# Shaping a nanobody against a deazaflavin-dependent oxidoreductase

The target is a nitroreductase family deazaflavin-dependent oxidoreductase from a Chloroflexota bacterium.

Target sequence: MDEIGLSLAGDGRVALLTTSGSRTGQPRTTAVGFVEEPDGSILVAATDPEAAWARNLDADPACEVEIGGRRFEATADRLGSVDHARAVHELILRYGTPSEGLGRGPSFRLEPIGEND

Starting nanobody, numbered sequentially along the chain: QVQLQESGGGLVQAGESLRLSCAASGGTSSIDTMGWFRQAPGKEREFVASINWSDGSTYAMDFVKGRFTISRDNSKNTLYLQMNSLKPEDTAVYYCAARTRSLSDGDFFVYDYWGQGTQVTVSS

The predicted pose of the binder on its target:
């Protein structure tokens, strides 16, 4: 993970998502765009159907999220088609998108199960 | 370091057109994508349209499709937004933004550089 991703995460502009490797069991941290729901959960989407962090969440939904200085544990729930379309739309409104990859990958709701500051 | 400067905003009547321009300077060879965002009073900033700087492919949100056209002039490093059939709902500050290639794996999409904004006001 590069310095720009770390800086954006520190500013709260992206989330740091830590998942357990599906093949290795070792933690993997990726910077991802997010939208926060009123209930405190966040929506994330992969642009690539084969994104490693997304496969990791399918195998083990337990993850850790860091936004700005706030860290919390969460559990991932893969979104169905209606909620997926809404999540992708909200992410595009917030971040824009490259023309390729939009909506092609899976999306998840990350629900906090404990908060670490 | 990329610097962006918008122009072309103003006050117009509903149904009229405006063309916004954004001049890019500085480290422009690193630009991957340029786009337009807008922020209406009391609302969050929202994406409008983008253009991939290398291949010219474009994307526009549904609320402006058929009315707004994003384009570029590579010889002048200038981004345009042609805004036709303007509605009062289009009233906002319009921002030019650039994303550089330093963000790599496609899992997040952040524009690094922003202009100061240009006001567009559409009266009924």
């Amino acid at each position: 993970m590069d310095e720009i991703g770390l800086s954006l995460a520190g500013d709260g502009r992206v989330a740091l998502l830590t998942t357990s490797g599906s093949r290795t069991g070792q933690p993997r941290t990726t910077a991802v765009g997010f939208v926060e729901e009123p209930d405190g959960s966040i929506l994330v989407a992969a642009t690539d159907p084969e994104a490693a962090w997304a496969r990791n969440l399918d195998a083990d939904p337990a993850c850790e999220v860091e936004i700005g200085g706030r860290r919390f544990e969460a559990t991932a729930d893969r979104l169905g088609s209606v909620d997926h379309a809404r999540a992708v739309h909200e992410l595009i409104l917030r971040y824009g998108t490259p023309s390729e990859g939009l909506g092609r990958g899976p999306s998840f709701r990350l629900e906090p199960i404990g908060e670490n500051d | 370091q990329v610097q962006l400067q918008e122009s072309g905003g103003g006050l117009v009547q509903a149904g009229e057109s405006l063309r916004l321009s954004c001049a890019a300077s500085g480290g422009t060879s690193s630009i991957d994508t340029m786009g337009w965002f807008r922020q209406a009073p009391g609302k969050e900033r929202e994406f409008v349209a983008s253009i991939n700087w290398s291949d010219g492919s474009t994307y526009a949100m549904d609320f402006v499709k058929g009315r707004f056209t994003i384009s570029r002039d590579n010889s002048k490093n200038t981004l345009y937004l042609q805004m036709n059939s303007l509605k009062p709902e289009d009233t906002a500050v319009y921002y030019c933004a650039a994303r550089t290639r330093s963000l790599s794996d496609g899992d997040f999409f952040v524009y690094d550089y922003w202009g100061q904004g240009t006001q567009v006001t559409v009266s009924s």

All structures and binding changes here come from computational prediction, not from measurement.

## Candidate 1

Binder S50, in CDR2, grazes target T97, while F108, in CDR3, rests against target L8, V14, A31 and V32. Is the S50→G/F108→Y variant predicted to bind less well than the starting design?

No, far better, and it becomes the current lead. G50 makes no lasting contact. Y108 keeps the hydrophobic patch and adds hydrogen bonds to target D2 and the G5 backbone. Its hydroxyl plausibly anchors the ring, though neither substitution is tested alone.

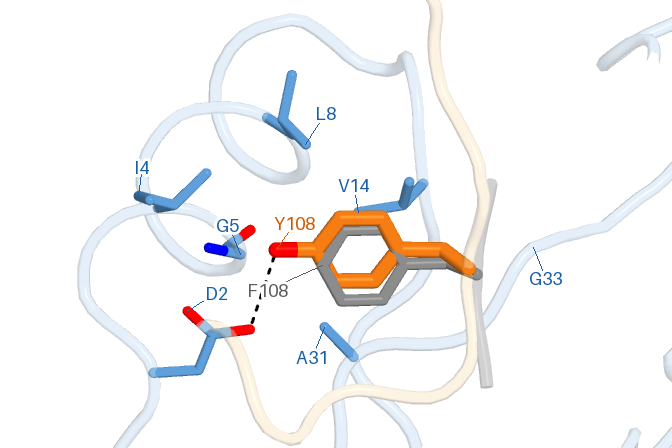
F108→Y, with the old side chain gray, the new one orange, and target residues including D2, G5, L8 and V14 blue. These views use one predicted model apiece and draw its polar contacts as dashes; the description keeps to bonds found in a majority of the models.

## Candidate 2

In CDR3, D107 pairs its backbone with target A31 and G33 and hydrogen-bonds to T47 and W53. Binder V110 touches target L8 and Y95. Does D107→Y/V110→P hold the target more tightly?

Seemingly not; its predicted grip loosens greatly. The binder shifts, with Y107 against target T30 and P110 adding target R13 and V14. These contacts apparently cannot replace the aspartate's hydrogen bonds. Like any losing candidate, this one is dropped.

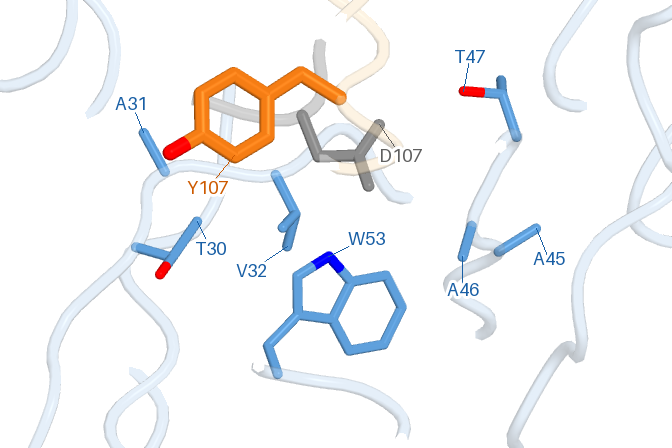
D107→Y near target T30, A31, T47 and W53.

## Candidate 3

Binder D107 bonds to target T47 and W53, and F109 lies along the target's G96–P98 loop. Would D107→I/F109→H be a gain or a loss for predicted binding?

A large loss. I107 meets target T30, A31 and V32 without hydrogen bonding, and H109 moves to target E100. Between them, binder Y108 loses target G5 and L8, suggesting that these adjacent CDR3 residues position one another.

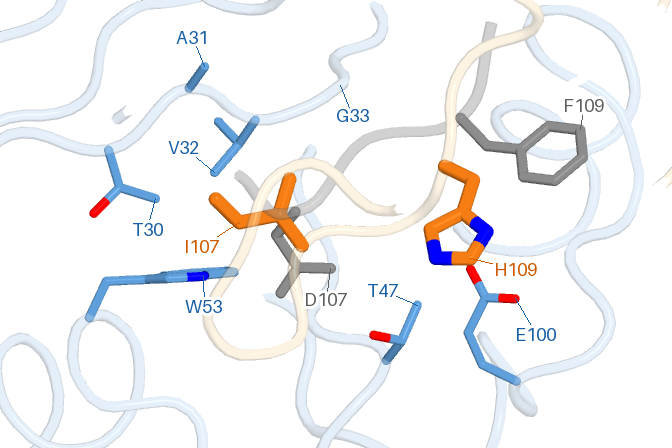
D107→I/F109→H with target T30, A31, V32, W53 and E100.

## Candidate 4

Binder Y108 spans the target's hydrophobic patch and reaches D2 and G5. Is modelled binding gained or reduced with Y108→H?

Sharply reduced. H108 retains only target A31. Histidine is aromatic, but its smaller, more polar ring probably cannot cover the patch or reach tyrosine's hydrogen-bond partners.

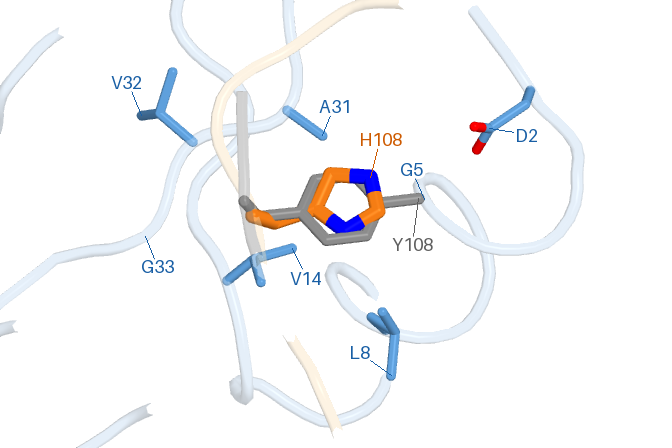
Y108→H among target D2, G5, L8, V14 and A31.

## Candidate 5

Binder D107 holds target A31, G33, T47 and W53, while Y108 covers target L8 and V14. Before you put D107→T/Y108→A on an order sheet, would you expect it to hurt binding?

Yes, predicted binding suffers badly. T107 touches target A46, T47 and L102, and its backbone bonds to target T97. A108 meets only target Y95. Without both original side chains, the loop seems to settle differently.

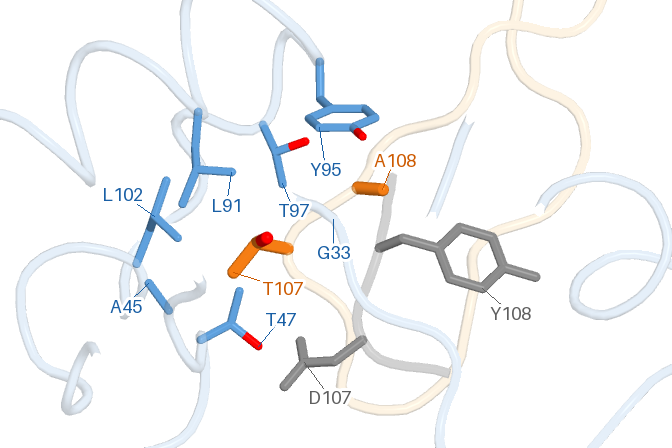
D107→T/Y108→A near target T47, Y95, T97 and L102, with the old binder overlaid on the new pose.

## Candidate 6

Binder Y108 lies against target L8, V14, A31 and V32, all nonpolar. Is Y108→I predicted to bind less well than the current lead?

Yes, less well. I108 keeps only target V14, and binder D107 loses its backbone pairing with target A31 and G33. Hydrophobicity alone appears insufficient, since a short, branched side chain lacks the ring's reach and flat face.

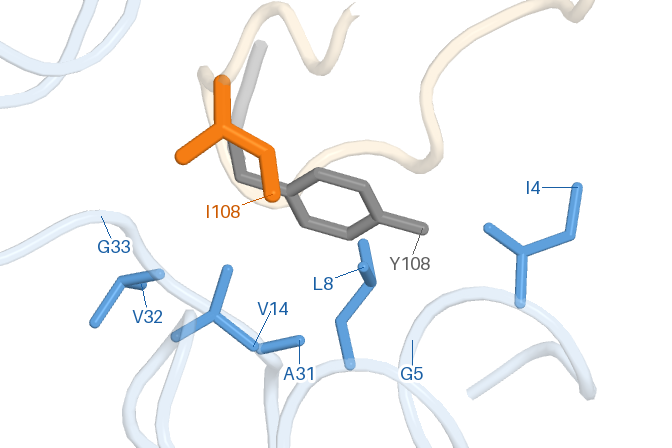
Y108→I beside target L8, V14, A31 and G33.

## Candidate 7

Binder D107 hydrogen-bonds to target T47 and W53, and Y108 to target D2 and G5. Does D107→G/Y108→R hold on more tightly?

Seemingly not; its modelled grip is far looser. The binder moves, leaving G107 brushing target I4 and R108 brushing target P98. Glycine offers no side chain to bond with, and charged arginine likely suits the nonpolar patch poorly.

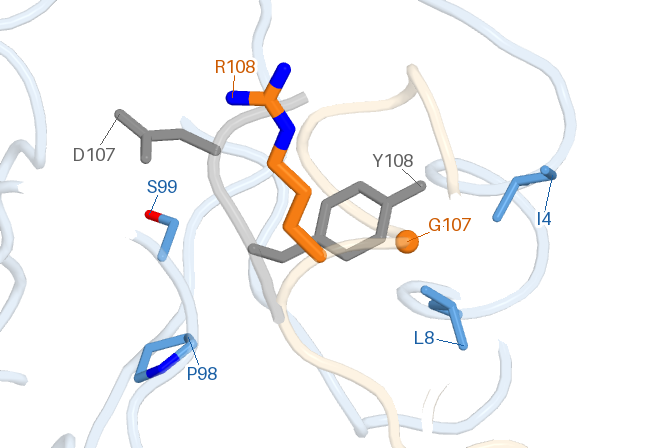
D107→G/Y108→R near target I4, L8, P98 and S99, with the old binder overlaid on the new pose.

## Candidate 8

Binder Y108 and V110 both touch target L8, and V110 also meets target Y95. Would Y108→D/V110→L be a gain or a loss?

A large predicted loss. The model finds no reliable placement, so contacts cannot explain it. Putting a carboxylate into a hydrophobic patch near acidic target D2 is a plausible cause, but leucine's share is unknown.

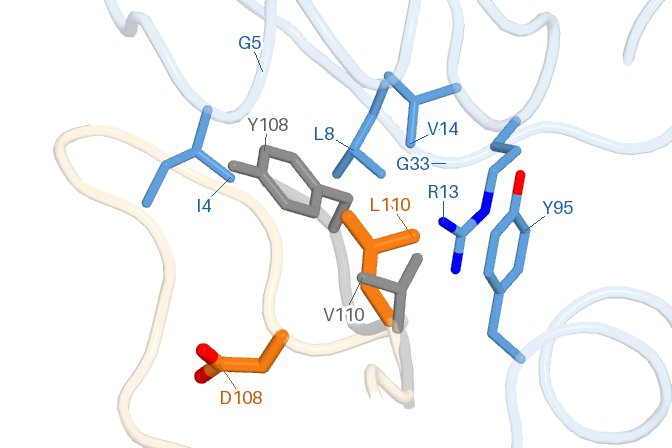
Y108→D/V110→L overlaid on the earlier design's pose, near target L8, V14 and Y95.

## Candidate 9

Binder F109 lies against target G96, T97 and P98. True or false: F109→L would outperform the current lead in predicted binding?

False, it falls far short. L109 only skims that loop, and binder F37 and Y111 lose interactions with target G96. A broad ring probably covers the proline and neighbouring backbone better than leucine can.

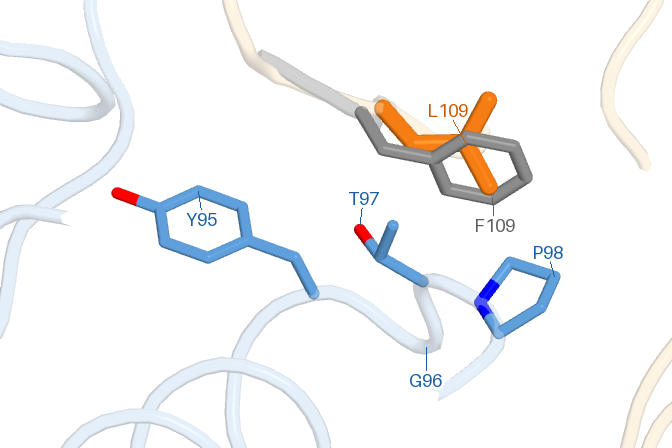
F109→L against target Y95, G96, T97 and P98.

## Candidate 10

In CDR3, S104 hydrogen-bonds to target D2, and Y111 to the backbone of target G96. Is computed binding gained or reduced with S104→F/Y111→W?

Greatly reduced. F104 trades its bond for contact with target I4, and W111 bonds to the target Y95 backbone instead. Binder D107 loses its backbone pairing, so the added bulk may displace the loop.

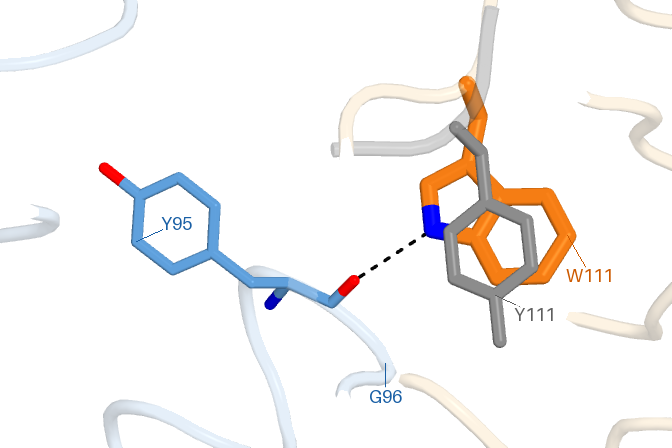
Y111→W beside target Y95 and G96.

## Candidate 11

Binder Y108 covers the patch around target V14, and Y111 bonds to target G96. Suppose you are about to order Y108→Q/Y111→F: is it expected to hurt binding?

Yes, severely. The binder repositions, and Q108 merely grazes target T47. F111 touches target Y95 and G96 without the hydrogen bond. Losing the ring at 108 is the likelier cause, given the single substitutions there.

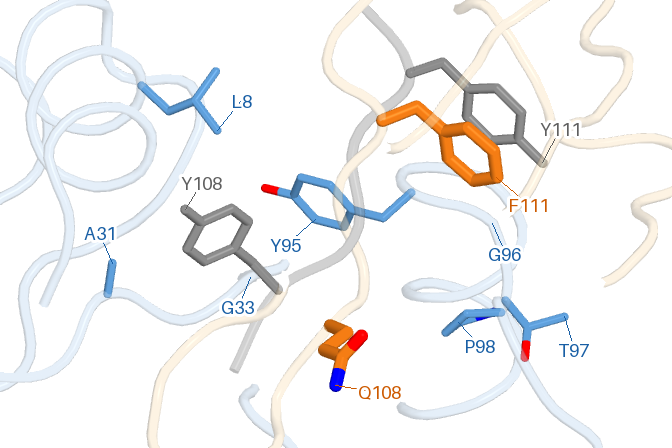
Y108→Q/Y111→F with target L8, A31, Y95 and G96.

## Candidate 12

Binder D107 sits against target A46 and W53, bonding to A31, G33, T47 and W53. Is D107→Q predicted to bind less well than the current lead?

Yes, far less well. Q107 makes only faint contacts there. Although glutamine can form hydrogen bonds, it is longer and uncharged, and either difference could upset this network.

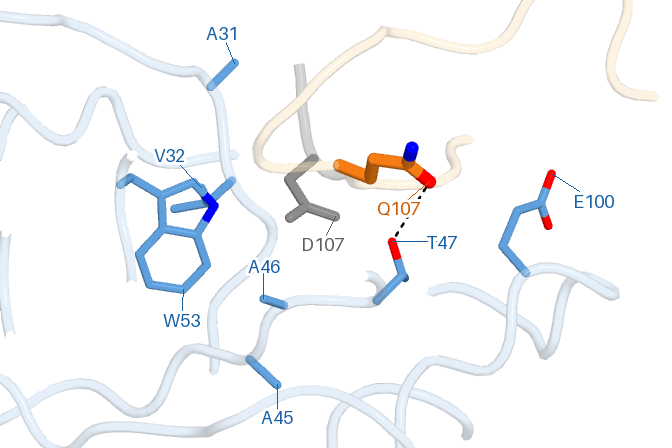
D107→Q among target A31, A45, T47 and W53.

## Candidate 13

Binder T33, in CDR1, has no persistent target contact. Does T33→I tighten the hold?

Seemingly not; the predicted grip loosens. I33 reaches target P98, while binder E46 loses target L93. These contacts do not clearly explain the result, but an added hydrophobic contact evidently guarantees nothing.

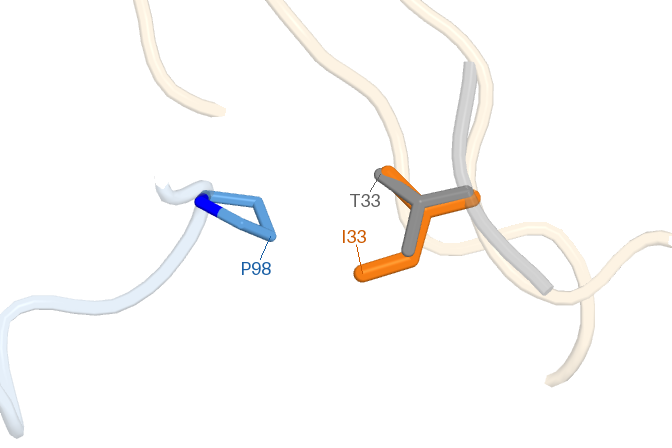
T33→I near target P98.

## Candidate 14

Binder Y59, in CDR2, leans on target P98. Would Y59→T be a gain or a loss for modelled binding?

A large loss. T59 scarcely reaches target P98, S99 and E100, and binder Y111 loses its bond to target G96. Aromatic rings stack well against proline, and threonine is probably too small to substitute.

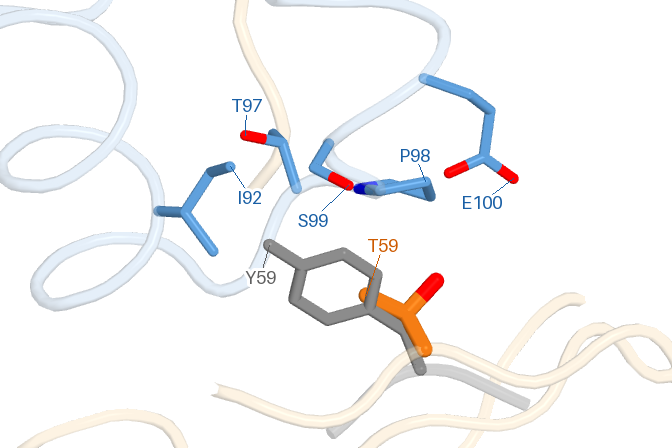
Y59→T near target I92, P98, S99 and E100.

## Candidate 15

In the current lead, CDR3 residue L103 makes no consistent target contact. True or false: L103→Y would outperform that design in predicted binding?

True, and it becomes the current lead, retaining S50→G/F108→Y. Y103 only brushes target D2 and I4, and binder F37 loses target G96, so the contacts leave the gain unexplained. An effect on loop shape is possible.

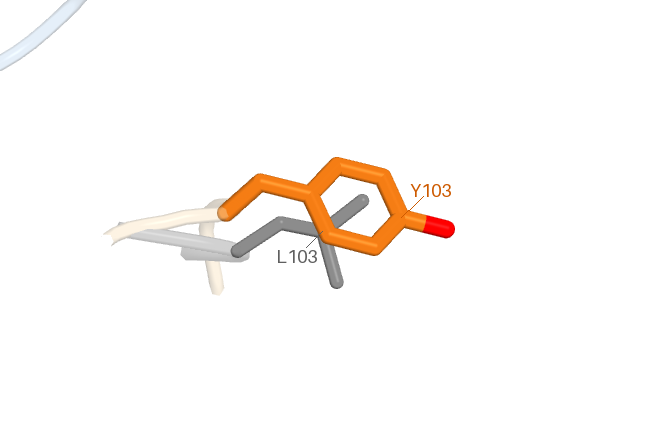
L103→Y, with no target residue near enough to be drawn.

## Candidate 16

Binder D107 still bonds to target A31, G33, T47 and W53. Is predicted binding gained or reduced with D107→N?

Heavily reduced. N107 keeps only the bond to target W53, although the backbone of binder G106 picks up target T47. Asparagine nearly matches aspartate in size, which suggests that the carboxylate itself matters, through its charge or its hydrogen-bond acceptors.

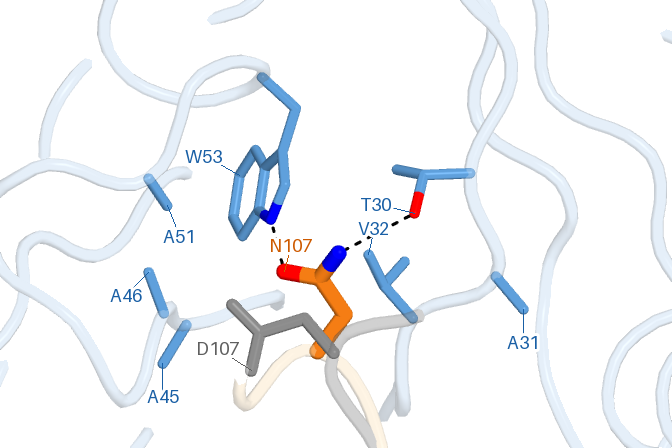
D107→N among target A31, V32, A46 and W53.

## Candidate 17

Binder Y59 and F109 both touch target P98, with F109 extending over target G96 and T97. Before ordering Y59→N/F109→S, should you expect it to hurt binding?

Yes, predicted binding suffers greatly. N59 and S109 make only glancing contact around target T97 and P98. As the single substitutions suggested, this loop seems to favor broad aromatic faces.

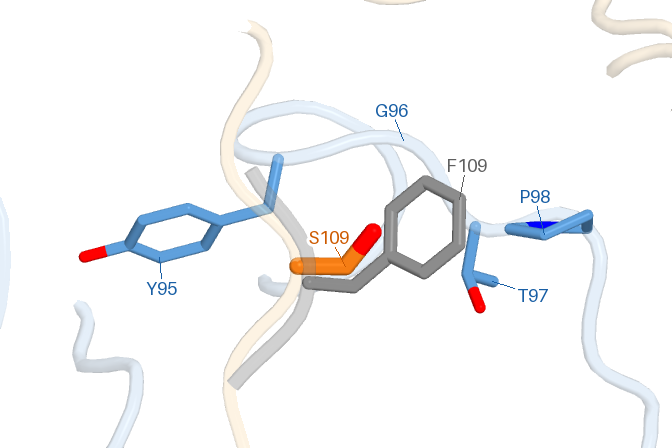
F109→S beside target Y95, G96, T97 and P98.

## Candidate 18

Binder S102 grazes target I4. Binder Y111 now rests on target Y95 and G96, its backbone bonded to target R13. Would S102→L/Y111→L be expected to hurt binding if you ordered it?

Yes, by a wide margin, and the current lead stands. No dependable arrangement emerges, so there are no new contacts to interpret. Losing the ring at 111 may matter, but neither substitution is isolated.

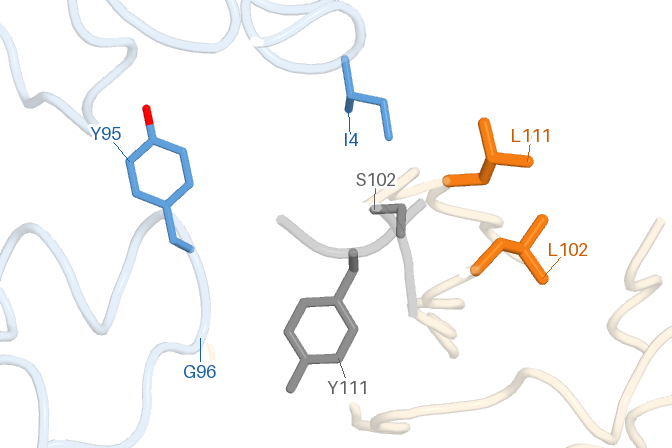
S102→L/Y111→L overlaid on the earlier design's pose, near target I4, Y95 and G96.

## What this target wants

The best design carries S50→G/L103→Y/F108→Y. It has a confidently modelled interface and is predicted to bind far better than the start.

Final sequence: QVQLQESGGGLVQAGESLRLSCAASGGTSSIDTMGWFRQAPGKEREFVAGINWSDGSTYAMDFVKGRFTISRDNSKNTLYLQMNSLKPEDTAVYYCAARTRSYSDGDYFVYDYWGQGTQVTVSS

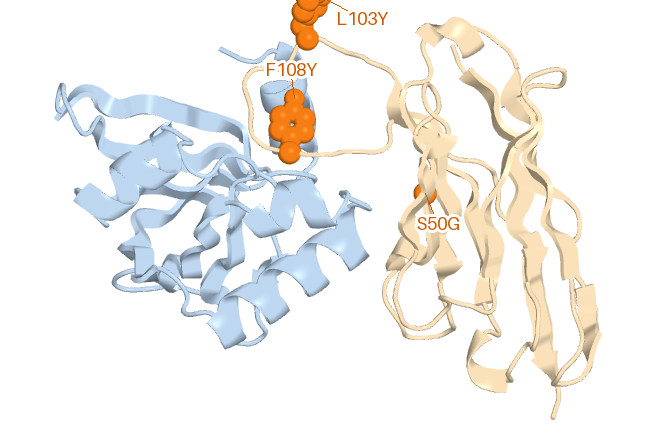
The whole final complex, with the target pale blue, the binder pale orange, and side chains that differ from the start as orange spheres.

The predictions favor an interface centred on CDR3. Aspartate at 107 bonds to target T47 and W53 while its backbone pairs with target A31 and G33. Tyrosine at 108 covers target L8, V14, A31 and V32 and bonds to target D2 and G5. Aromatic rings at 109 and at CDR2 position 59 meet the target loop around P98. Tyrosine beats leucine at 103, and threonine beats isoleucine at 33, both for unclear reasons.

Binder S104, V110 and Y111 look worth keeping, though they change only alongside other positions. Framework residues F37, E46, F47, M61 and F63 contact the target helix spanning H89 to Y95, but their preferences are untested.

The predictions disfavor replacing binder D107, even with asparagine, and putting smaller or nonaromatic side chains at 59, 108 or 109. At these positions, similar chemistry seems insufficient without the matching shape and hydrogen-bonding pattern.